# Side-chain replacements in a minibinder for ribonuclease VapC

The target was ribonuclease VapC from Microbacteriaceae.

Target sequence: MIVLDASVMIAVLDSADAHSGAARELLRSHAADRLVAHRINVAEVLVQPVRAQRAAQASATLAHLGIEYDDEPDHPLVLAELRANTGLPMPDCCVLHLAIRERAAIASFDERLVRAARGLGLQIAGN

Starting binder sequence: SMENLSPEEAKKAAKVADKIVAEMKKARKEYEEKLAELEEEGEDAEEAIEELNEDAGESRARARKRLGLIVLGPEMMKEIGDEEIYEEVKELLQ

In silico complex, binder last:
Amino acid sequence: MIVLDASVMIAVLDSADAHSGAARELLRSHAADRLVAHRINVAEVLVQPVRAQRAAQASATLAHLGIEYDDEPDHPLVLAELRANTGLPMPDCCVLHLAIRERAAIASFDERLVRAARGLGLQIAGN
Amino acid sequence: SMENLSPEEAKKAAKVADKIVAEMKKARKEYEEKLAELEEEGEDAEEAIEELNEDAGESRARARKRLGLIVLGPEMMKEIGDEEIYEEVKELLQ
């Protein structure tokens, strides 16, 4: 199982993104793995498509790439501890929370998130 | 490169992608049910669980390669190097 953050999903959706090629390579090299995203990170990804009146298309693309949305509720204390200890934004703490709960690797192009994840003993996909 | 799809071709591609995603969801449910049964058997089921996990991974990889070609186009195929999956997707979209 690999947890995707917003940066990876944005790079998949936008061929002009600097990480587009790396994101597609990551999907290809991990085709046998479950790809899961936290629903808050999916919401972040869909904000610009909503503004552009393309939300249905972007949402369909994520689903058609076989990205699953996490259905489990977050534990408020775990999120609070992650934020207090890492200093990361709450959406990044949701990525960490999900990966810890599932014992999953993380895929991200955000160096701060990657560094925090490694400090917690989590594996990073594609690095 | 990505070609311009007619409205009919785009609708067909979306239907094929929806079907593949539905098949993946069904396969995940079946996997979870089988895994739960095997976990009840304990140590005697370790080899069966390993085989179940390998089979699930292979099935997922095949489904996702088909989806990648449908959604992301031929650049995905160049890196996969799987001509059989490429021909399968071409046939599905006809």

All structures and binding effects described here were computed, not observed in experiments.

## Binder helices 1 and 2

The first design combined aspartate 18 to alanine, arginine 28 to lysine, leucine 67 to isoleucine and valine 71 to leucine. Together, these replacements in the binding region were predicted to strongly disfavor binding. In the starting binder, Asp18 hydrogen-bonded to target His64, Leu67 and Val71 packed against that histidine, and Arg28 formed a salt bridge with target Glu68. The variant could not be placed reliably, leaving the responsible replacement unclear. The starting binder remained the baseline.

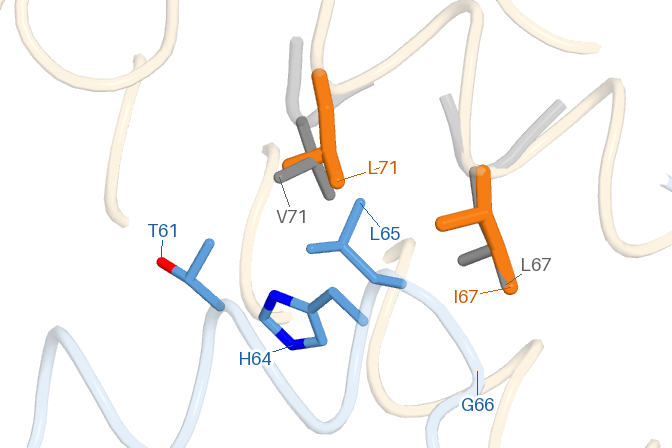
Valine 71 to leucine and leucine 67 to isoleucine near target Thr61, His64, Leu65 and Gly66, with old side chains gray, new ones orange and target residues blue. Dashes in these pictures mark polar contacts in a single prediction; the text counts only contacts that most of the models share.

With arginine 60 to phenylalanine, the binder was predicted to grip the target worse. Arg60, on helix 2, had lain along the target's Ala32–Arg34 loop and hydrogen-bonded to the Ala32 backbone. Phenylalanine cannot donate that bond, which may explain why no dependable binding mode emerged. The replacement was dropped.

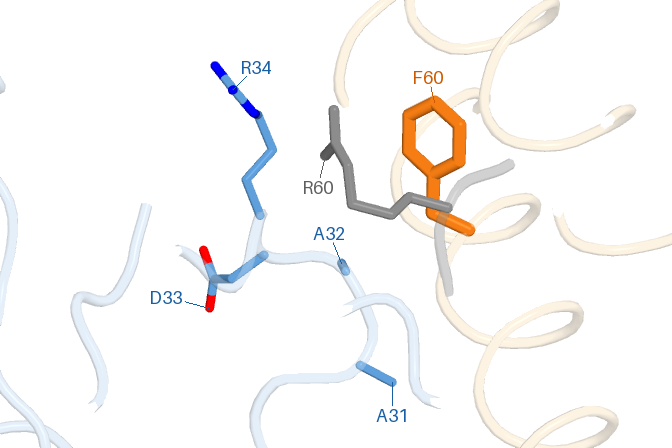
Arginine 60 to phenylalanine beside target Ala31, Ala32, Asp33 and Arg34.

The modelled interaction suffered badly from leucine 67 to isoleucine alone. Leu67 had rested against target His64, whereas the variant had no trustworthy position on the target. The contacts did not explain so large an effect from an isomer, but this replacement could by itself have accounted for the first design's result. Leucine stayed.

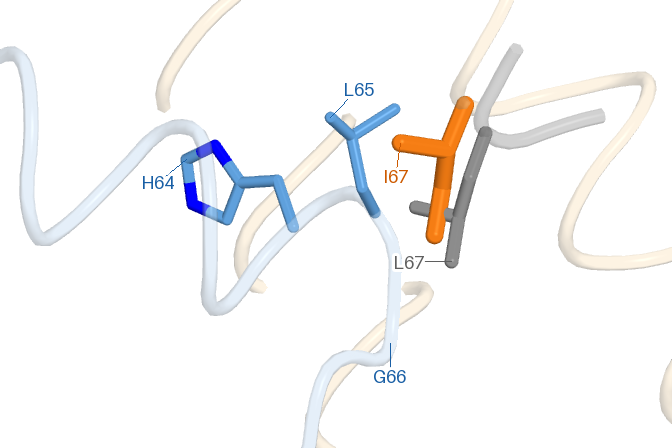
Leucine 67 to isoleucine beside target His64, Leu65 and Gly66.

Leucine 72 to phenylalanine brought a gain in predicted affinity. Both side chains packed against target Arg24 and Leu65 from helix 2. The broader ring probably covered the leucine and the arginine's hydrocarbon stem more fully, outweighing a lost salt bridge between binder Glu79 and target Arg28. This design became the baseline.

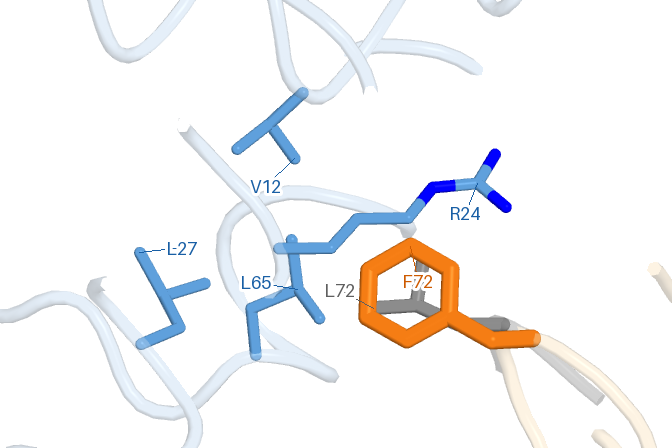
Leucine 72 to phenylalanine among target Val12, Arg24, Leu27 and Leu65.

## Around the target's Ala31–Leu35 loop

Glycine 57 to tryptophan, arginine 60 to tyrosine, alanine 61 to methionine and glutamate 79 to threonine jointly disfavored binding in the prediction. The binder sat differently on the target. Its residues 57, 60 and 61 left the loop: Trp57 met target Val12, Arg24 and Arg28, Tyr60 met Leu27, Arg28 and Leu65, and Met61 met Leu65. Binder Thr79 lacked the glutamate's backbone hydrogen bond to target Arg28. The new greasy contacts apparently did not repay the lost hydrogen bonds, and the baseline stood.

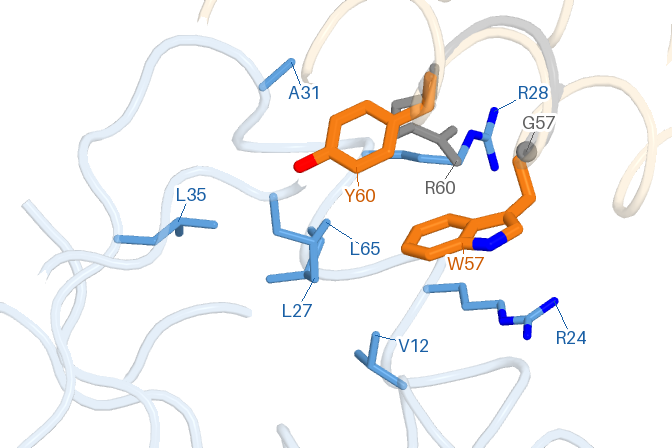
Arginine 60 to tyrosine and glycine 57 to tryptophan near target Val12, Arg24, Leu27, Arg28 and Leu65, with the old binder laid onto the new pose.

With arginine 28 to glutamine, the binder was expected to grip the target better. The arginine, on helix 1, had paired with target Glu68 but also sat close to the like charge of target Arg34. Glutamine gave up that pairing and kept the packing on Arg34, which gained a salt bridge with binder Glu32. Relief of repulsion was the likely benefit. This design became the baseline.

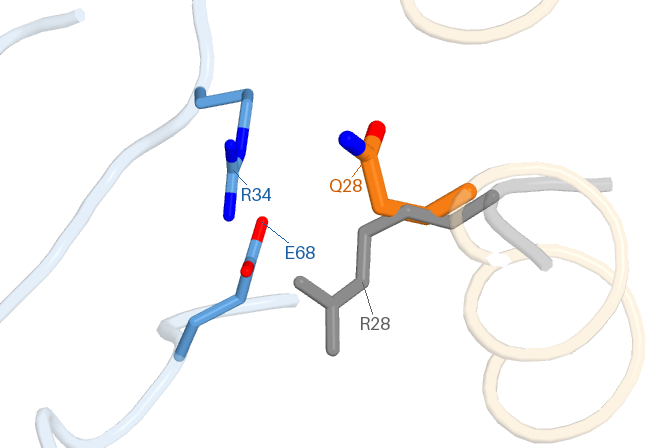
Arginine 28 to glutamine beside target Arg34 and Glu68.

Under glutamate 32 to tryptophan, the computed interaction suffered severely. Binder Glu32 had supplied the new salt bridge to target Arg34, and the variant yielded no credible complex. The charge was gone, but the bulky indole may have mattered more, perhaps by crowding this edge of the interface. Glutamate was retained.

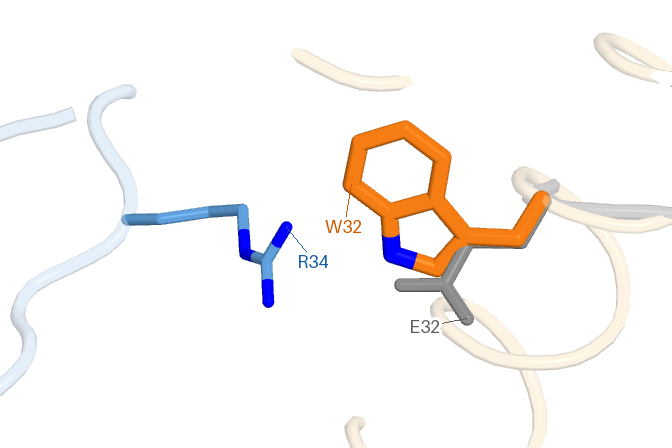
Glutamate 32 to tryptophan near target Arg34, with the variant laid onto the earlier design's pose.

## Helix 2 and the target's Leu27–Leu65 surface

The next design carried glycine 57 to alanine, glutamate 58 to arginine, glycine 68 to leucine and leucine 92 to glutamate, and showed a large gain in predicted affinity. Where binder Gly68 had made no lasting contact, Leu68 packed against target Leu27 and Arg28. Binder Ala57 only grazed target Ala32, as glycine had, and positions 58 and 92 stayed off the interface. Binder Lys65 gained contact with target Ala31, while hydrogen bonds from binder Arg64 to Ala31 and from binder Glu79 to target Arg28 disappeared.

Filling a hydrophobic gap was a plausible cause, as was stiffening helix 2 by removing glycines, but no replacement was tested alone. All four entered the new baseline.

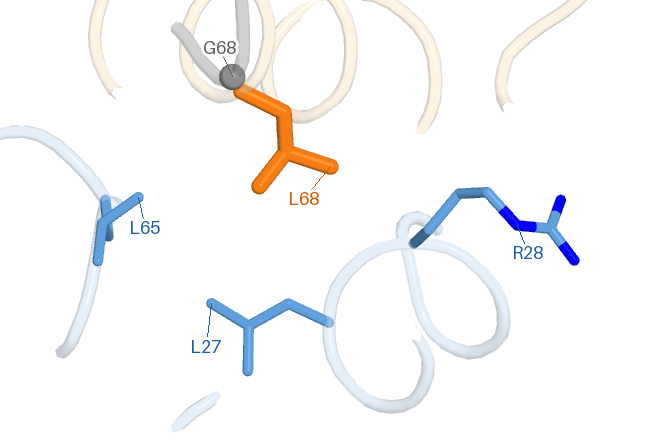
Glycine 68 to leucine beside target Leu27, Arg28 and Leu65.

Leucine 67 to tyrosine, within the binding region, was computed to disfavor binding. Tyrosine reached beyond target His64 to Leu65 and Gly66, but binder Lys65 lost target Ala31 and binder Met76 lost target Arg28. The larger ring may have nudged the helix away from its best fit. The baseline was unchanged.

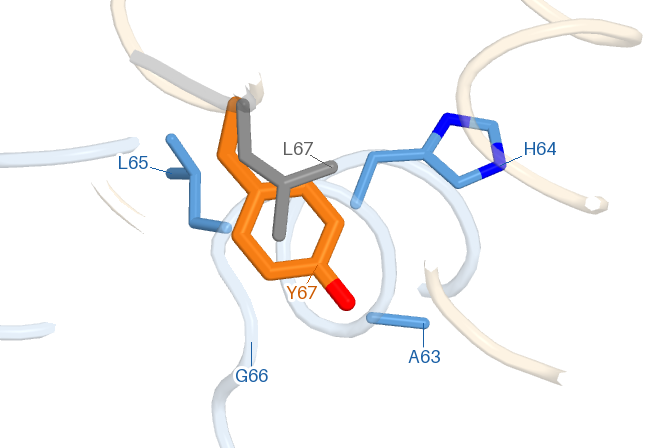
Leucine 67 to tyrosine beside target Ala63, His64, Leu65 and Gly66.

With arginine 60 to glutamate, alanine 61 to leucine, valine 71 to asparagine and phenylalanine 72 to tyrosine, the binder's predicted grip was far worse. No reliable complex was obtained. The design removed the arginine's hydrogen bond to the target loop, added bulk facing target Ala31 and Ala32, and put polar groups where binder Val71 and Phe72 had covered target Leu65. Any of these could have contributed, and none was kept.

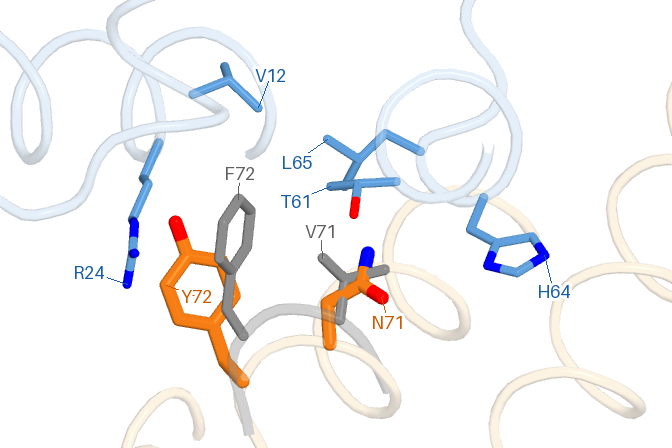
Phenylalanine 72 to tyrosine and valine 71 to asparagine near target Val12, Arg24, Thr61, His64 and Leu65, with the variant laid onto the earlier design's pose.

The predicted interaction suffered heavily with leucine 68 to lysine, and the binder's placement became uncertain. Leucine had covered target Leu27 and Arg28. Lysine would bring a charge onto that greasy surface, next to a positive arginine, suggesting that the site called for a nonpolar side chain. Leucine remained.

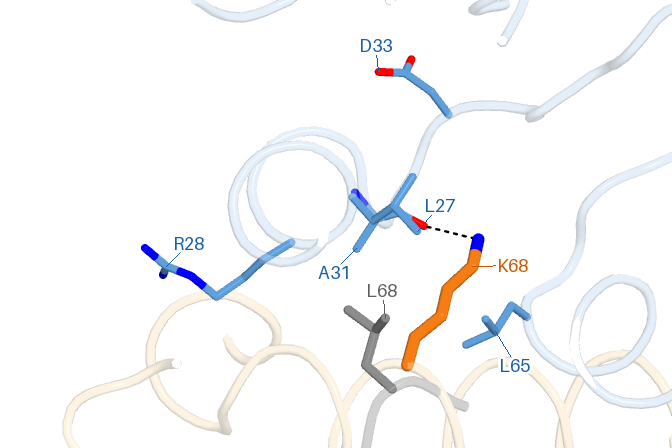
Leucine 68 to lysine near target Leu27, Arg28, Ala31, Asp33 and Leu65.

Leucine 67 to valine gave essentially no change in predicted affinity and was not adopted. Valine packed on target Leu65 instead of His64. At target Arg28, binder Glu79 regained its backbone hydrogen bond and binder Met76 lost contact. Since valine branches like isoleucine, branching alone seemed a poor explanation for the isoleucine result, although the baselines differed.

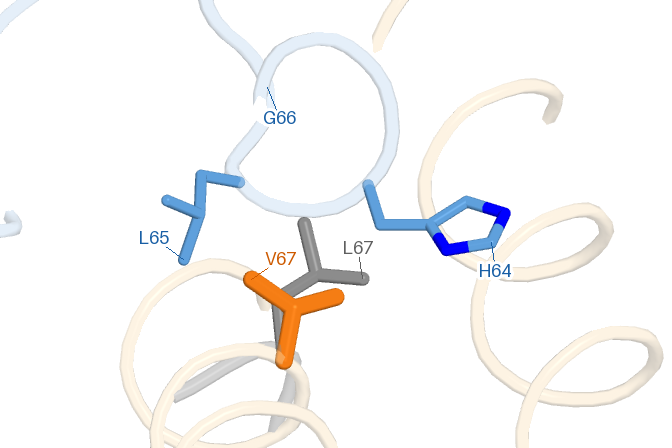
Leucine 67 to valine beside target His64, Leu65 and Gly66.

## The target's His64, Arg28 and loop

Methionine 2 to leucine, lysine 11 to glutamate, aspartate 18 to glutamate and leucine 69 to phenylalanine together had a neutral influence on modelled binding. Binder Glu18 packed on target His64 without the aspartate's hydrogen bond, and the other three new residues made no steady contact. Binder Leu67 picked up target Leu65, and binder Glu79 formed a salt bridge with target Arg28, possibly compensating. The baseline was kept.

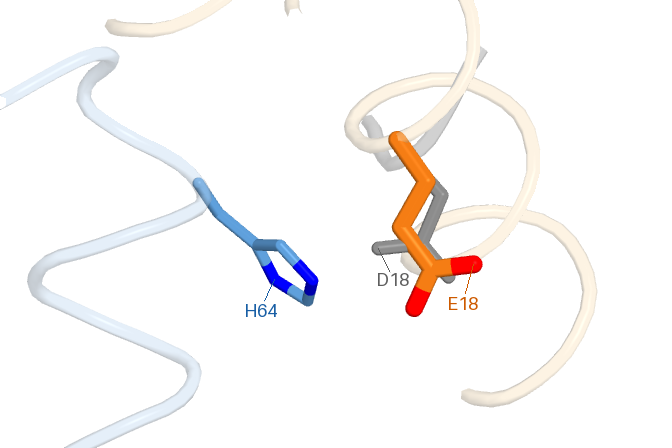
Aspartate 18 to glutamate beside target His64.

With alanine 61 to glycine, the binder was predicted to grip about the same. Alanine had packed on target Ala31 and Ala32 and made a backbone hydrogen bond with Ala31, whereas glycine only brushed them. Binder Glu79 recovered its backbone bond to target Arg28 as binder Met76 let go. The alanine's contacts thus seemed dispensable, though it stayed in the baseline.

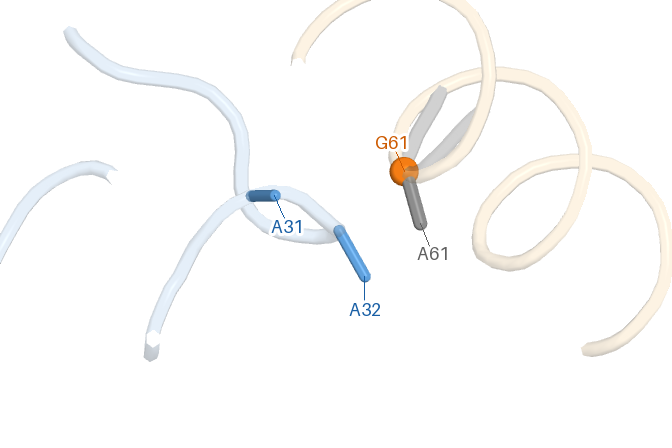
Alanine 61 to glycine beside target Ala31 and Ala32.

The computed interaction was largely unaffected by alanine 17 to leucine, glutamate 32 to lysine, alanine 57 to valine and methionine 76 to leucine. Binder Leu17 still packed on target His64, Val57 still skimmed target Ala32, and Lys32 lost the salt bridge to target Arg34. On helix 3, Leu76 left target Arg28 and grazed Arg24, while Ile80 took up packing on Arg28. Binder Leu67 also gained target Leu65. These exchanges may have balanced, and none was carried forward.

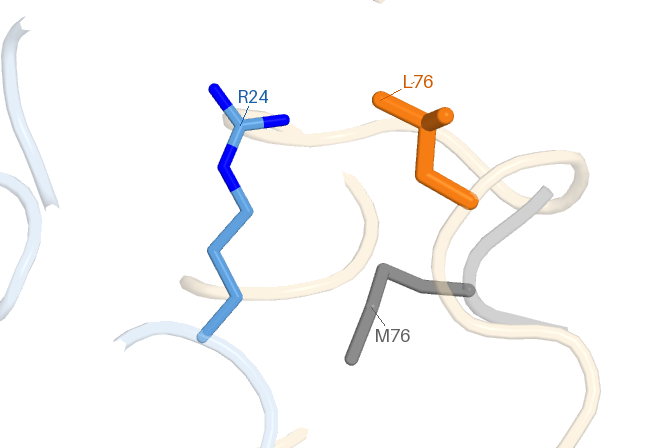
Methionine 76 to leucine near target Arg24, with the old binder laid onto the new pose.

Methionine 2 to arginine produced no appreciable change in expected affinity. Near the binder's N-terminus, methionine had only brushed target His64, and arginine found no steady partner, so little was probably at stake. Binder Met76 again lost target Arg28. The baseline held.

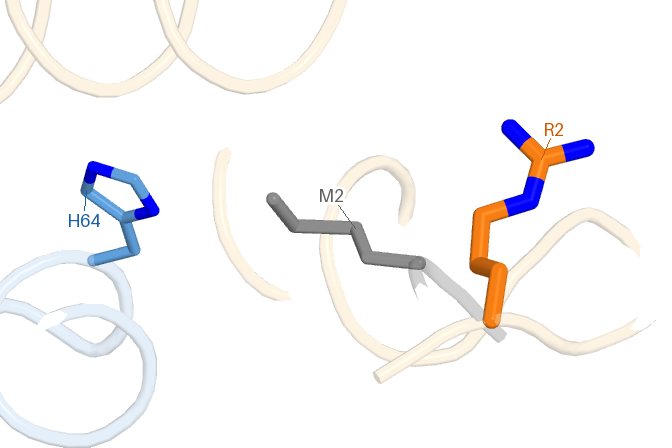
Methionine 2 to arginine near target His64.

Glutamate 32 to valine had a neutral predicted influence on binding and was set aside. The salt bridge to target Arg34 vanished, as did binder Met76's packing on target Arg28. The bridge therefore appeared optional, pointing to size or shape as the tryptophan's problem.

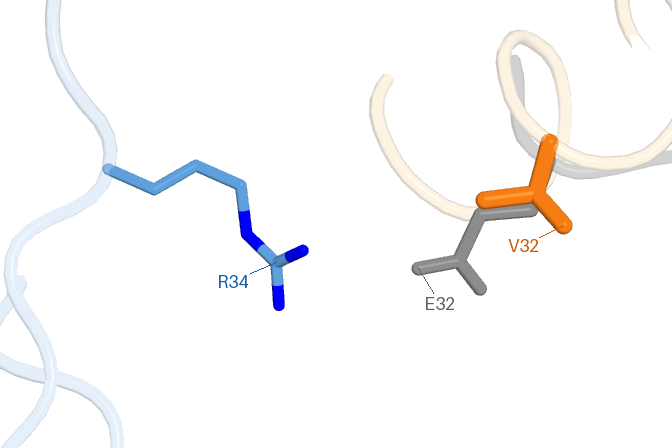
Glutamate 32 to valine near target Arg34.

With glutamate 32 to arginine, arginine 64 to lysine, phenylalanine 72 to valine and isoleucine 80 to tryptophan, the modelled grip was much worse. Binder Arg64 had tied together the backbones of target Asp33, Leu65 and Gly66. Lysine, lacking the forked guanidinium group, kept the Asp33 bond and Ala31 packing but lost the other bonds and contact with target Leu35. Binder Val72 no longer reached target Leu65, and Trp80 packed on target Arg28.

Binder Arg32 and Lys65 faced like charges at target Arg34 and Arg28, respectively, and binder Gln28 and Met76 lost their packing. The decline could not be assigned to one replacement, and the baseline stood.

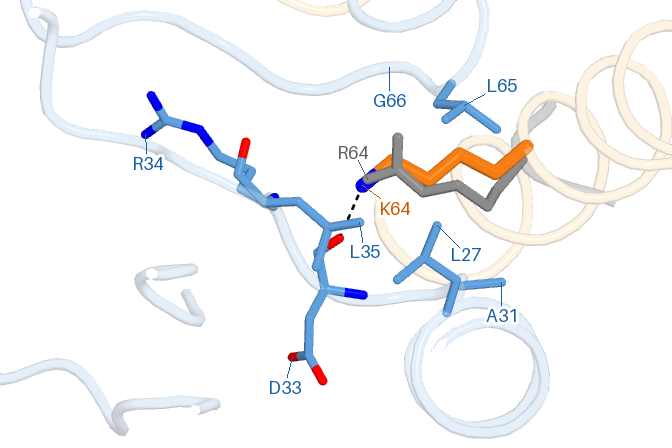
Arginine 64 to lysine among target Leu27, Ala31, Asp33, Arg34, Leu35, Leu65 and Gly66.

The predicted interaction was about unchanged by glutamine 28 to histidine. Histidine kept the packing on target Arg34 and added a hydrogen bond, while binder Glu32 lost its salt bridge there. At target Arg28, binder Glu79's backbone bond returned and binder Met76's contact lapsed. Histidine is usually uncharged, so it probably avoided repulsion as glutamine did. It was not adopted.

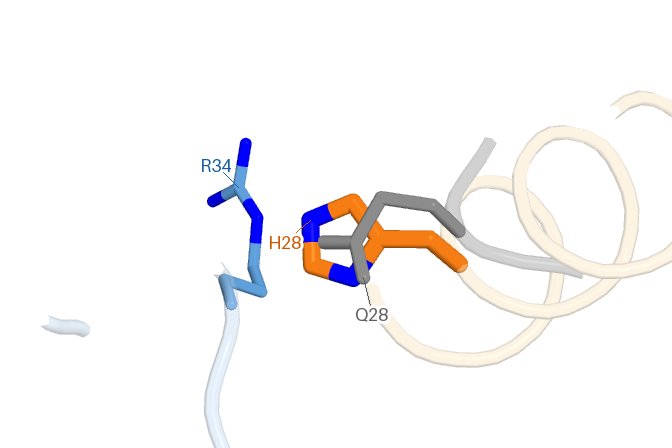
Glutamine 28 to histidine beside target Arg34.

## What the target asks of a binder

The best design was the eighth, with a confidently modelled interface and far better predicted binding than the start. It carried arginine 28 to glutamine, glycine 57 to alanine, glutamate 58 to arginine, glycine 68 to leucine, leucine 72 to phenylalanine and leucine 92 to glutamate.

Final binder sequence: SMENLSPEEAKKAAKVADKIVAEMKKAQKEYEEKLAELEEEGEDAEEAIEELNEDAARSRARARKRLLLIVFGPEMMKEIGDEEIYEEVKEELQ

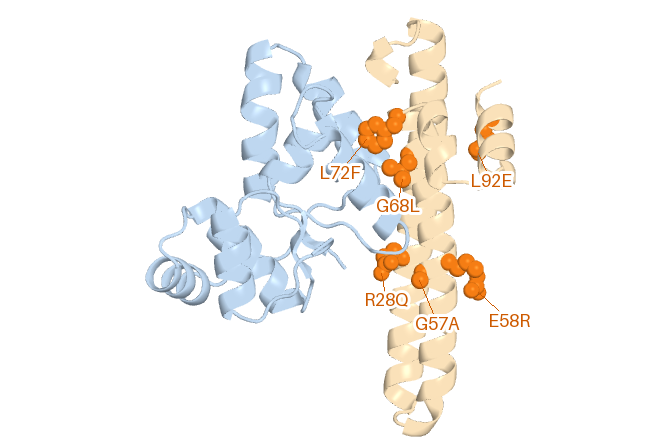
The whole final complex, with the target pale blue, the binder pale orange and side chains that differ from the start shown as orange spheres.

The predictions favored a nonpolar face on binder helix 2: leucine at 68 against target Leu27 and Arg28, and phenylalanine at 72 against target Arg24 and Leu65. Binder Val71 and either leucine or valine at 67 extended this face over target His64 and Leu65. They also favored keeping binder Arg60 and Arg64, which hydrogen-bonded to the target's backbone, although Arg64 was never replaced alone. Opposite target Arg34, binder position 28 did best with an uncharged polar residue, glutamine or histidine.

Binder position 61 tolerated glycine, and neither the Glu32 salt bridge nor Met76's packing appeared essential. The predictions argued against lysine at binder position 68, isoleucine or tyrosine at 67, phenylalanine at 60, tryptophan at 32 and arginine at 28.